The target is a tetratricopeptide repeat protein from Alteromonadales.

Target sequence: MDIHDQIEQYCEQGNDLNDEDDFLGAIAIWQKALDLIVDPNEDWNEVLWLKVSIGDSFYMTDEYEKSLDSLLDALNYPEANENAFIHFRIGQCYYQLGDKGSSKNSLLKAYMLSGKEIFEGHEEGLFFYDFLSSVINL

Starting antibody Fv, numbered sequentially along each chain: VH: QVQLVQSGAEVKKPGASVKVSCKGSGYASRGAVIHWVRQAPGQRLEWIGEIYVYILLTRYNQKFKGRVTLTVDISASTAYMELSSLRSEDTAVYYCARIASPRNPEDIWGQGTLVTVSS VL: DVVMTQSPLSLPVTPGEPASISCRSSQSLVALDGTIKLNWYLQKPGQSPQLLIYGASNRFSGVPDRFSGSGSGTDFTLKISRVEAEDVGVYYCMQNKNFQLTFGQGTKVEIK

Computed backbone of the complex, before any changes:
Amino acid sequence: MDIHDQIEQYCEQGNDLNDEDDFLGAIAIWQKALDLIVDPNEDWNEVLWLKVSIGDSFYMTDEYEKSLDSLLDALNYPEANENAFIHFRIGQCYYQLGDKGSSKNSLLKAYMLSGKEIFEGHEEGLFFYDFLSSVINL
Amino acid sequence: QVQLVQSGAEVKKPGASVKVSCKGSGYASRGAVIHWVRQAPGQRLEWIGEIYVYILLTRYNQKFKGRVTLTVDISASTAYMELSSLRSEDTAVYYCARIASPRNPEDIWGQGTLVTVSS
Amino acid sequence: DVVMTQSPLSLPVTPGEPASISCRSSQSLVALDGTIKLNWYLQKPGQSPQLLIYGASNRFSGVPDRFSGSGSGTDFTLKISRVEAEDVGVYYCMQNKNFQLTFGQGTKVEIK
């Protein structure tokens, strides 16, 4: 089996596990995909996708520090800084960790990128929109 | 009601851009993926790319990378495909779709959007 | 890239008779989890594709039981036990094992 095919199949298998709410299983399989990537600069889109997906699943298991670490690392890749979801989830991680200052900054970045729709389109988003609104005039 | 409704036909000149919309439902689902596929006259279906709606990340057919951008507005339940630097060989019907797999048997196609590129 | 090859490319049929369409992939479509990543579609004239079979052998909701799919690995078959006039159109196999979807050339089924 070609190594790129194996990476893609691990991504798909992790998606299936994640859709069944087996978040830890999804993370483990996606980590296998990451381990097969030889040149993360050439395959940056795959690495970005994997780190965001892993970070999101850590969030779903209340592993907010691990979620934050994966998502912050994802920001080092092309196009990531313009992705409203990454900043939104980072802001949620900071909030859950008790760092409301950093939470506000990240949530504001998500708002600047996509407006209220990033909050309306995601689970618990309106709670975080209300939080942001309470500390910044939107 | 689960259906995908696309924007209307477009006529463009070479070098222009086109943006096709795809309105649907269920875009708030964590597992939602929207595919884009085209069919030139008399040709087979050709995959353009996909967008993982919840995390706002995309994958593209390398043939189109650099010319195609997929986006979504989750709260409006609308996906978009923008194709730039149009050429005559881009004349095709463009579809958005949700594609069935063994673990997710949902399969829904938009009605198609004819894009004609002529001088 | 996974190349999908259909045969025949043209299939004239008489209503009431069986029809069979073959699809071959350049790579196995069996995923690591054991599922088979092959779909069959019908595109009627002027319409978007309609799913008939997913996972090589599973009939999609609402598809008549005269349609059946079989195969594993690289060789797949769609059968129509008794062709009806409404079955005319172009049939495509499609793989979704890797992120990039690829389609066969199509098999045009028409009444002779």
């Amino acid at each position: 089996m070609d190594i790129h095919d194996q990476i893609e199949q691990y991504c798909e298998q992790g998606n299936d596990l994640n859709d069944e709410d087996d978040f830890l299983g999804a993370i483990a399989i996606w980590q296998k995909a990451l381990d097969l990537i030889v040149d993360p600069n050439e395959d940056w889109n795959e690495v970005l996708w994997l780190k965001v997906s892993i970070g999101d699943s850590f969030y779903m298991t209340d592993e907010y520090e691990k979620s934050l670490d994966s998502l912050l690392d994802a920001l080092n890749y092309p196009e990531a800084n313009e992705n409203a979801f990454i900043h939104f989830r980072i802001g949620q991680c900071y909030y859950q960790l008790g760092d409301k200052g950093s939470s506000k900054n990240s949530l504001l970045k998500a708002y600047m990128l996509s407006g209220k729709e990033i909050f309306e389109g995601h689970e618990e988003g309106l709670f975080f929109y209300d939080f942001l609104s309470s500390v910044i005039n939107l | 009601q689960v259906q995908l409704v696309q924007s209307g036909a477009e006529v463009k000149k070479p070098g222009a851009s086109v943006k096709v919309s795809c309105k649907g439902s269920g875009y708030a689902s964590r597992g939602a993926v929207i595919h884009w596929v085209r069919q030139a006259p008399g040709q087979r279906l050709e995959w353009i790319g996909e967008i993982y709606v919840y995390i706002l990340l995309t994958r593209y057919n390398q043939k189109f990378k650099g010319r195609v951008t997929l986006t979504v507005d989750i709260s409006a339940s609308t996906a978009y495909m923008e194709l730039s630097s149009l050429r005559s060989e881009d004349t095709a019907v463009y579809y958005c779709a949700r594609i069935a797999s063994p673990r997710n048997p949902e399969d829904i196609w938009g009605q198609g959007t004819l894009v004609t590129v002529s001088s | 890239d996974v190349v999908m090859t259909q045969s025949p490319l043209s299939l004239p049929v008489t209503p009431g008779e069986p029809a069979s369409i073959s699809c071959r992939s350049s790579q196995s479509l069996v995923a690591l989890d054991g599922t088979i990543k092959l779909n069959w579609y019908l595109q009627k004239p002027g319409q978007s594709p309609q799913l008939l079979i997913y996972g090589a052998s599973n009939r999609f909701s609402g598809v008549p039981d005269r349609f059946s799919g079989s195969g594993s690995g690289t060789d797949f078959t769609l059968k129509i036990s008794r062709v009806e006039a409404e079955d005319v159109g172009v049939y495509y196999c499609m793989q979704n094992k890797n992120f990039q979807l690829t389609f066969g050339q199509g098999t045009k089924v028409e009444i002779k």

All structures and binding outcomes here are a model's in silico predictions, not measurements.

What happens with heavy-chain R30I+L57I? The mutant ranks far worse than the starting antibody, which remains the working design. Heavy-chain Arg30 ordinarily forms a salt bridge with target Asp56 and rests against Met60, while heavy-chain Leu57 covers the target's hydrophobic Leu48, Trp49 and Val52. The mutant cannot be placed reliably on the target, so its contacts are unknown. The lost charge, the altered branching or both could be responsible.

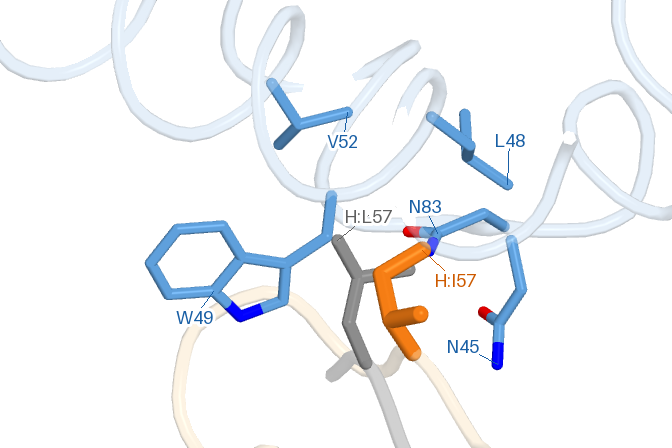
Heavy-chain L57I near target Leu48, Trp49 and Val52, with the old side chain in gray, the new one in orange and target residues in blue. Dashes in these pictures mark polar contacts in a single prediction; the text counts only contacts that most of the models share.

How does heavy-chain Y54F fare? It ranks about level with the working design and is not kept. Phenylalanine retains the ring contacts with target Phe85 and His122 and the backbone hydrogen bond to His122. It lacks tyrosine's hydrogen bond to target Arg89, which suggests that the hydroxyl contributes little.

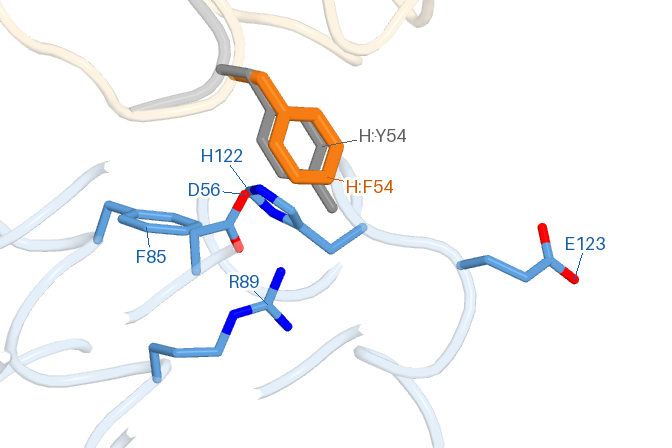
Heavy-chain Y54F beside target Phe85, Arg89 and His122.

What does heavy-chain I55S do? Predicted binding hardly changes, and the working design stands. Serine gives up isoleucine's contacts with target Trp49 and Val52 but still touches Phe85 and keeps the backbone hydrogen bond to Asn83. Neighboring heavy-chain Leu56 loses its own bond to that asparagine. The contacts do not explain why these losses are tolerated.

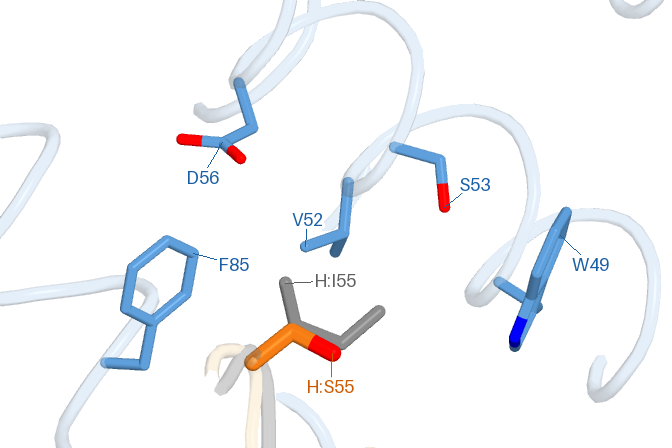
Heavy-chain I55S among target Trp49, Val52 and Phe85.

Where does heavy-chain Y54N rank? It comes out about even and is set aside. Asparagine trades the ring contacts and the bond to target Arg89 for hydrogen bonds to target Asp56 and His122, so polar contacts may substitute for aromatic ones here. Elsewhere, heavy-chain Arg59 loses its salt bridge to target Glu8.

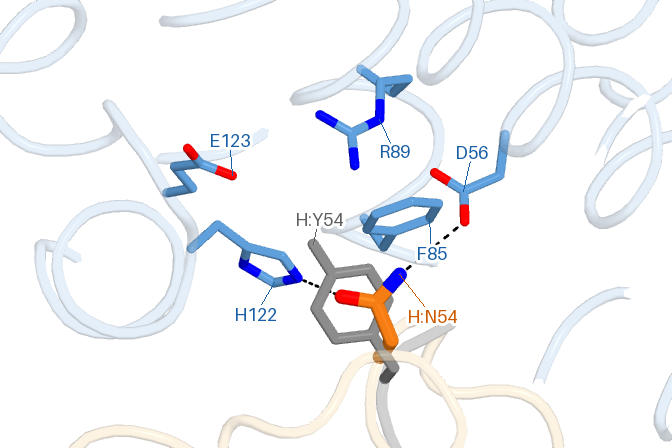
Heavy-chain Y54N with target Asp56, Phe85, Arg89 and His122.

What comes of heavy-chain Y52V+Y54N+R59K? This mutant is expected to be a far weaker binder and is dropped. In the heavy chain, Val52 still touches target Trp49, Asn54 bonds only to target Asp56, and Lys59 lies against target Trp49 instead of pairing with Glu8. Heavy-chain Leu56 and Leu57 also lose hold of target Asn83 and Leu48, respectively. Since Y54N alone is tolerated, the other mutations or the combination probably unsettle this loop, CDR-H2.

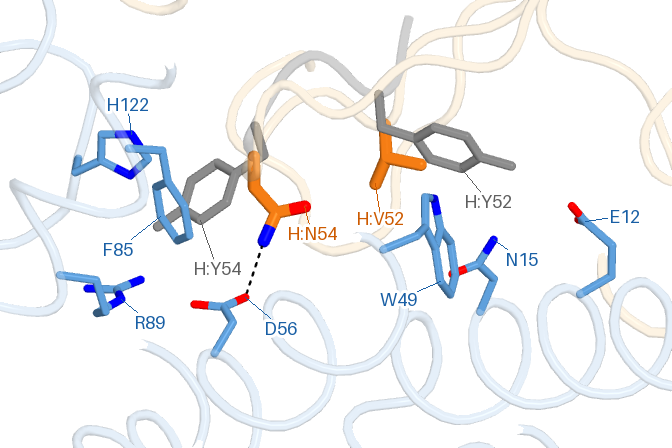
Heavy-chain Y52V+Y54N near target Trp49, Asp56, Phe85 and His122.

What is the effect of heavy-chain Y52A? It outperforms the working design in silico and takes its place. Alanine still touches target Trp49, as tyrosine does. Heavy-chain Arg59 now reaches that tryptophan too and pairs with target Glu46, while light-chain Phe99 meets target Cys11. Removing the bulky ring may let the antibody settle differently, although heavy-chain Tyr54 loses contact with target Phe85 and Arg89, and heavy-chain Ile55 with target Trp49.

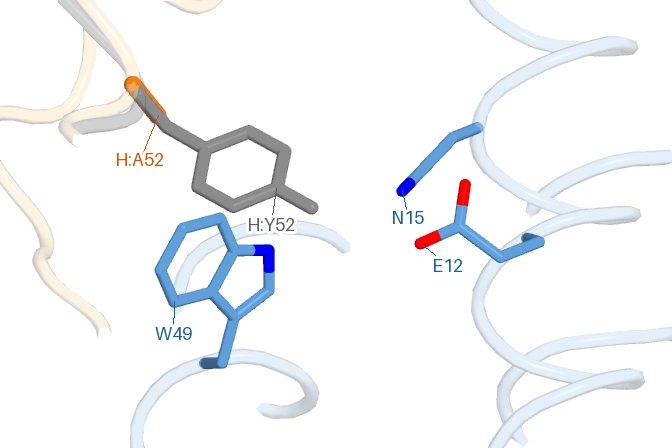
Heavy-chain Y52A beside target Glu12, Asn15 and Trp49.

How does heavy-chain I55L+S101R compare? The pair is predicted to strengthen binding, and both mutations are carried forward. Heavy-chain Leu55 keeps the contacts with target Val52, Asn83 and Phe85 and adds Ser53 and Asp56. In CDR-H3, where serine has no lasting partner, Arg101 forms salt bridges with target Glu12, Asp16 and Asp19 and a hydrogen bond to the backbone of Asn15. A long, positive side chain plausibly suits this acidic helix, though neither mutation is tested alone.

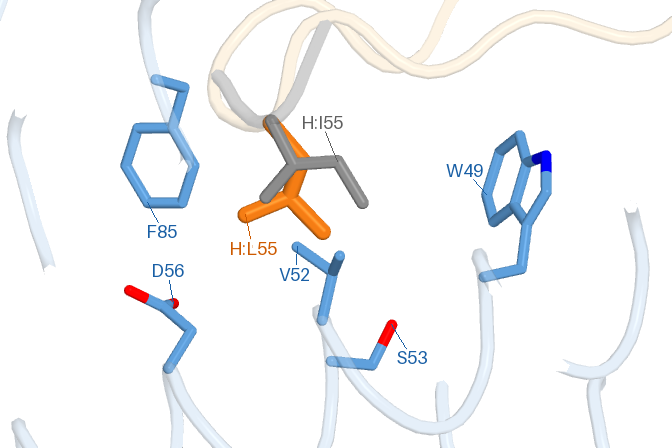
Heavy-chain I55L among target Val52, Ser53, Asp56 and Phe85.

What follows from heavy-chain P102L+R103Y? The ranking is essentially unchanged, and so is the working design. Heavy-chain Leu102 loses proline's contact with target Asp16, while heavy-chain Tyr103 touches that aspartate in place of arginine's salt bridge to target Glu20. That bridge appears dispensable.

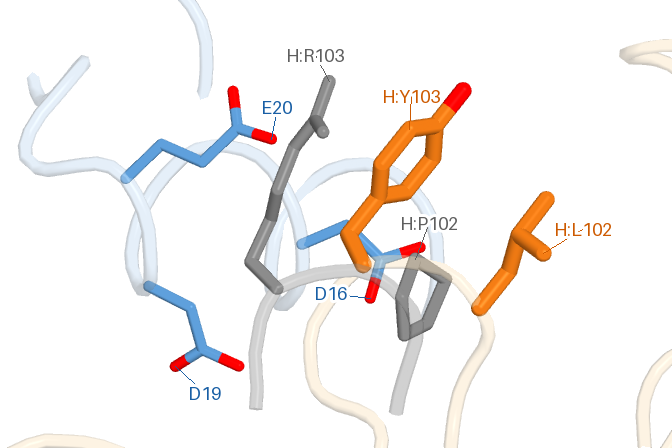
Heavy-chain P102L+R103Y near target Asp16, Asp19 and Glu20.

What about heavy-chain L55T+L57F together with light-chain D33G? The mutant underperforms in silico by a wide margin and is discarded. Heavy-chain Thr55 loses leucine's contacts with target Val52, Ser53 and Asp56. Heavy-chain Phe57 keeps the same hydrophobic partners, and light-chain Gly33, like the aspartate, only grazes target Gln13. Nearby, heavy-chain Ala52 leaves target Trp49, and backbone hydrogen bonds to target Asn45 and Asn83 disappear. Given the earlier tolerance of serine at heavy-chain 55, the larger ring at 57 may be displacing the loop, but no mutation is isolated.

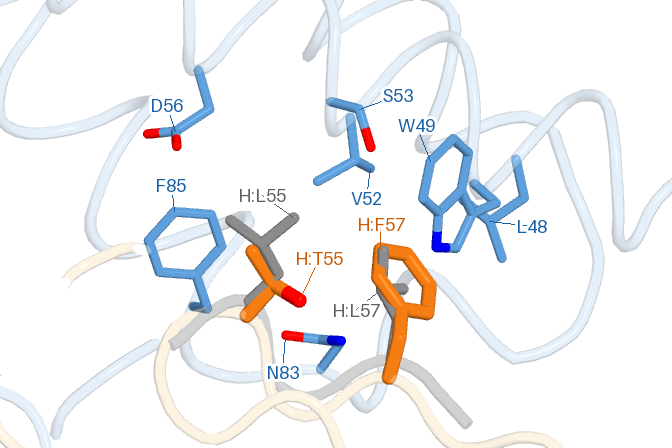
Heavy-chain L55T+L57F with target Leu48, Trp49, Val52 and Phe85.

How does heavy-chain Y54W perform? It is expected to bind about as well as the working design and is not adopted. Tryptophan lies against target Phe85 and His122 but lacks tyrosine's hydrogen bonds here, to target Glu123 and, through the backbone, to His122. The position seems to accept quite different side chains.

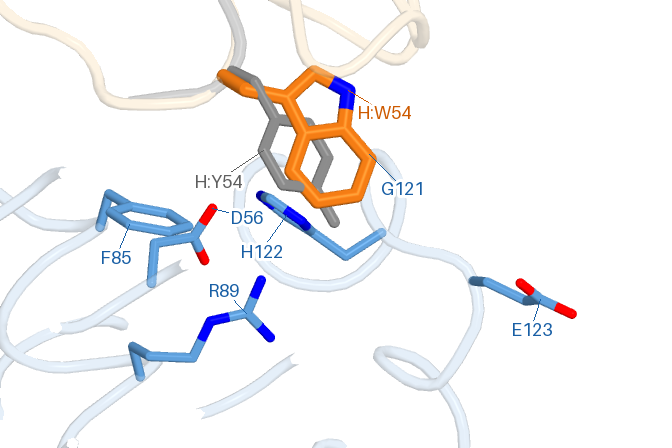
Heavy-chain Y54W beside target Phe85, His122 and Glu123.

What does heavy-chain E50S+L57V bring? It is predicted to weaken binding, so neither mutation stays. Heavy-chain Ser50 loses glutamate's marginal contact with target Trp49, and the shorter heavy-chain Val57 keeps target Trp49 but no longer reaches Leu48 or Val52. Heavy-chain Ala52, Thr58 and Arg59 all lose the tryptophan, despite some new contacts elsewhere. Poorer coverage of the hydrophobic patch is a likely cause, though E50S may contribute.

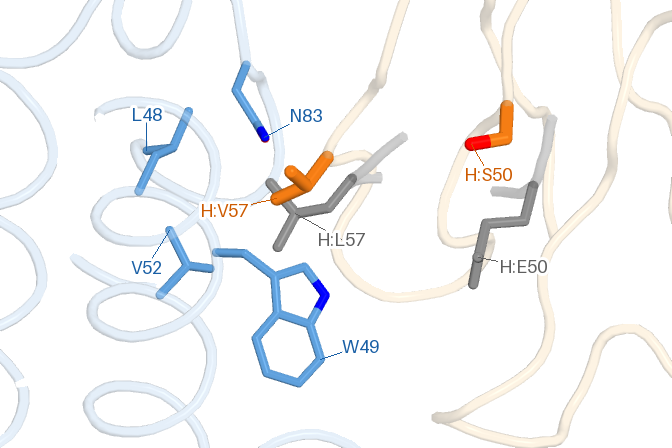
Heavy-chain E50S+L57V near target Leu48, Trp49 and Val52.

What happens with light-chain N98K? It ranks about the same, leaving the working design as it is. Asparagine only brushes target Asp5 and Glu8, whereas lysine forms salt bridges with both. The contacts do not explain the lack of gain, although exposed charge pairs often do little more than repay the cost of shedding water.

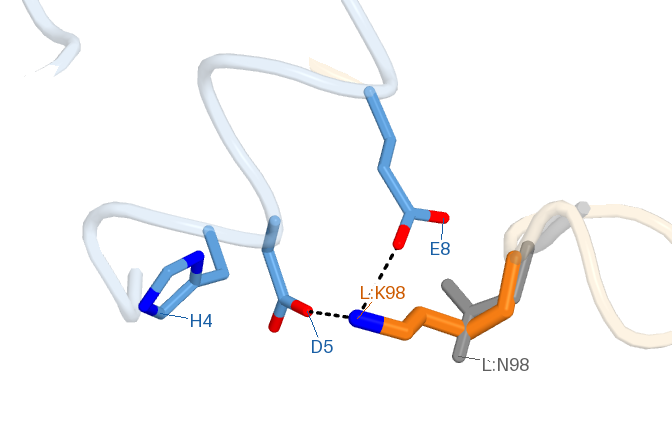
Light-chain N98K beside target His4, Asp5 and Glu8.

How does heavy-chain L55I+R103K fare? Predicted binding holds steady, and the mutant is not kept. Heavy-chain Ile55 exchanges contacts with target Ser53 and Asp56 for Trp49, while heavy-chain Lys103 touches target Asp16 instead of pairing with Glu20. Restoring isoleucine at no evident cost hints that S101R drives the earlier gain, although R103K clouds the comparison.

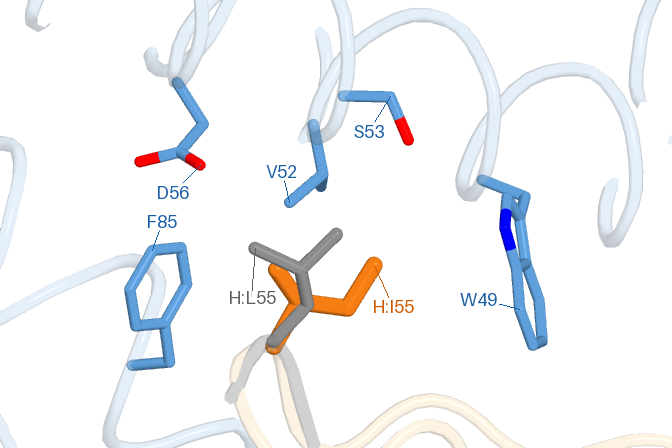
Heavy-chain L55I among target Trp49, Val52, Ser53, Asp56 and Phe85.

Where does heavy-chain N104R with light-chain K97F+N98K rank? It ranks better and becomes the working design. Heavy-chain Arg104 pairs with target Asp19, where asparagine has no stable contact. Light-chain Phe97 lies against target Met1, Asp5 and Gln9, a surface that lysine only skims, and makes a backbone hydrogen bond to Gln9. Light-chain Lys98 again bridges to target Asp5 and Glu8, and light-chain Gln27 gains a hydrogen bond to that aspartate. Since N98K alone is neutral, the gain probably needs at least one of the other mutations.

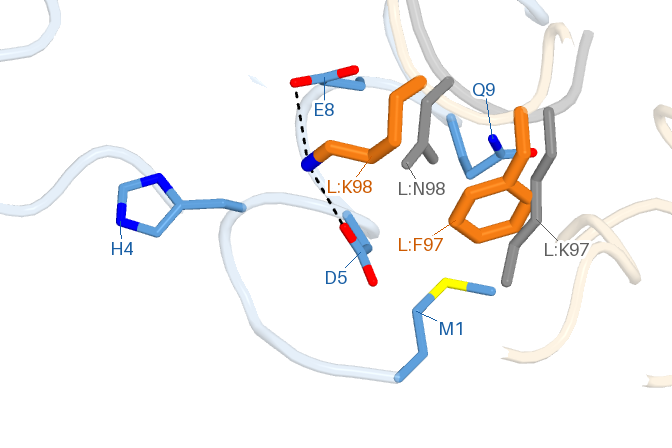
Light-chain K97F+N98K with target Met1, Asp5, Glu8 and Gln9.

What does light-chain F97L do? It performs on a par with the working design in silico, and phenylalanine stays. Leucine still touches target Gln9 but loses the backbone hydrogen bond and the contacts with target Met1 and Asp5. Those interactions therefore seem unnecessary for the preceding gain.

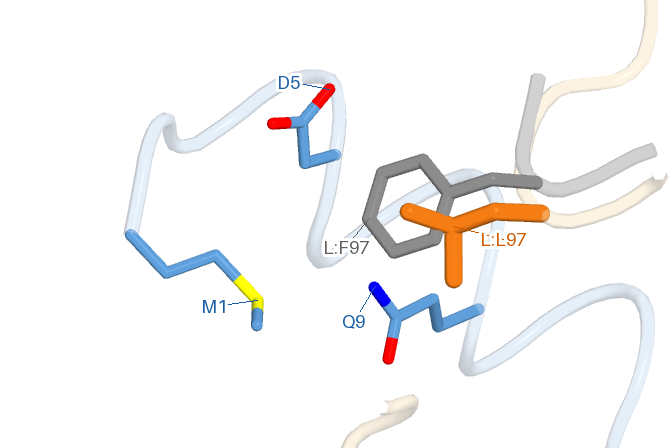
Light-chain F97L beside target Met1, Asp5 and Gln9.

The best design overall carries heavy-chain Y52A+I55L+S101R+N104R and light-chain K97F+N98K. It is expected to be a far stronger binder than the starting antibody, and its interface is modelled with confidence.

Its sequence: VH: QVQLVQSGAEVKKPGASVKVSCKGSGYASRGAVIHWVRQAPGQRLEWIGEIAVYLLLTRYNQKFKGRVTLTVDISASTAYMELSSLRSEDTAVYYCARIARPRRPEDIWGQGTLVTVSS VL: DVVMTQSPLSLPVTPGEPASISCRSSQSLVALDGTIKLNWYLQKPGQSPQLLIYGASNRFSGVPDRFSGSGSGTDFTLKISRVEAEDVGVYYCMQNFKFQLTFGQGTKVEIK

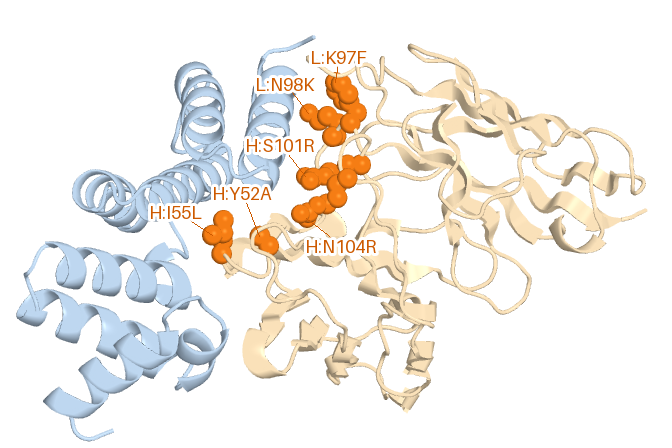
The whole final complex, with the target in pale blue, the antibody in pale orange and the side chains that differ from the start as orange spheres.

Against this target, the predictions favor a CDR-H2 loop fitted closely to the hydrophobic surface of target Leu48, Trp49, Val52 and Phe85. Small alanine is preferred to tyrosine at heavy-chain 52, the only gain traced to a single mutation. Leucine is the safest choice at heavy-chain 57, since mutants with isoleucine, phenylalanine or valine all rank worse, though each carries other changes. Heavy-chain 54 accepts aromatic residues or asparagine, and 55 tolerates leucine, isoleucine or, in the starting antibody, serine.

The predictions also favor positive side chains facing the target's acidic helix, notably heavy-chain Arg101 and Arg104 near target Asp16 and Asp19, although each arrives alongside other mutations. Not every salt bridge pays: heavy-chain 103 can do without one, and light-chain Lys98 adds no clear benefit alone. At light-chain 97, the hydrophobic phenylalanine and leucine serve about equally. It is prudent to keep heavy-chain Arg30 opposite target Asp56 and heavy-chain Arg59 opposite target Glu46, as the combinations that replace them rank far worse. Above all, the predictions argue against combined changes that pull CDR-H2 off the hydrophobic patch or loosen its backbone hydrogen bonds at several points together.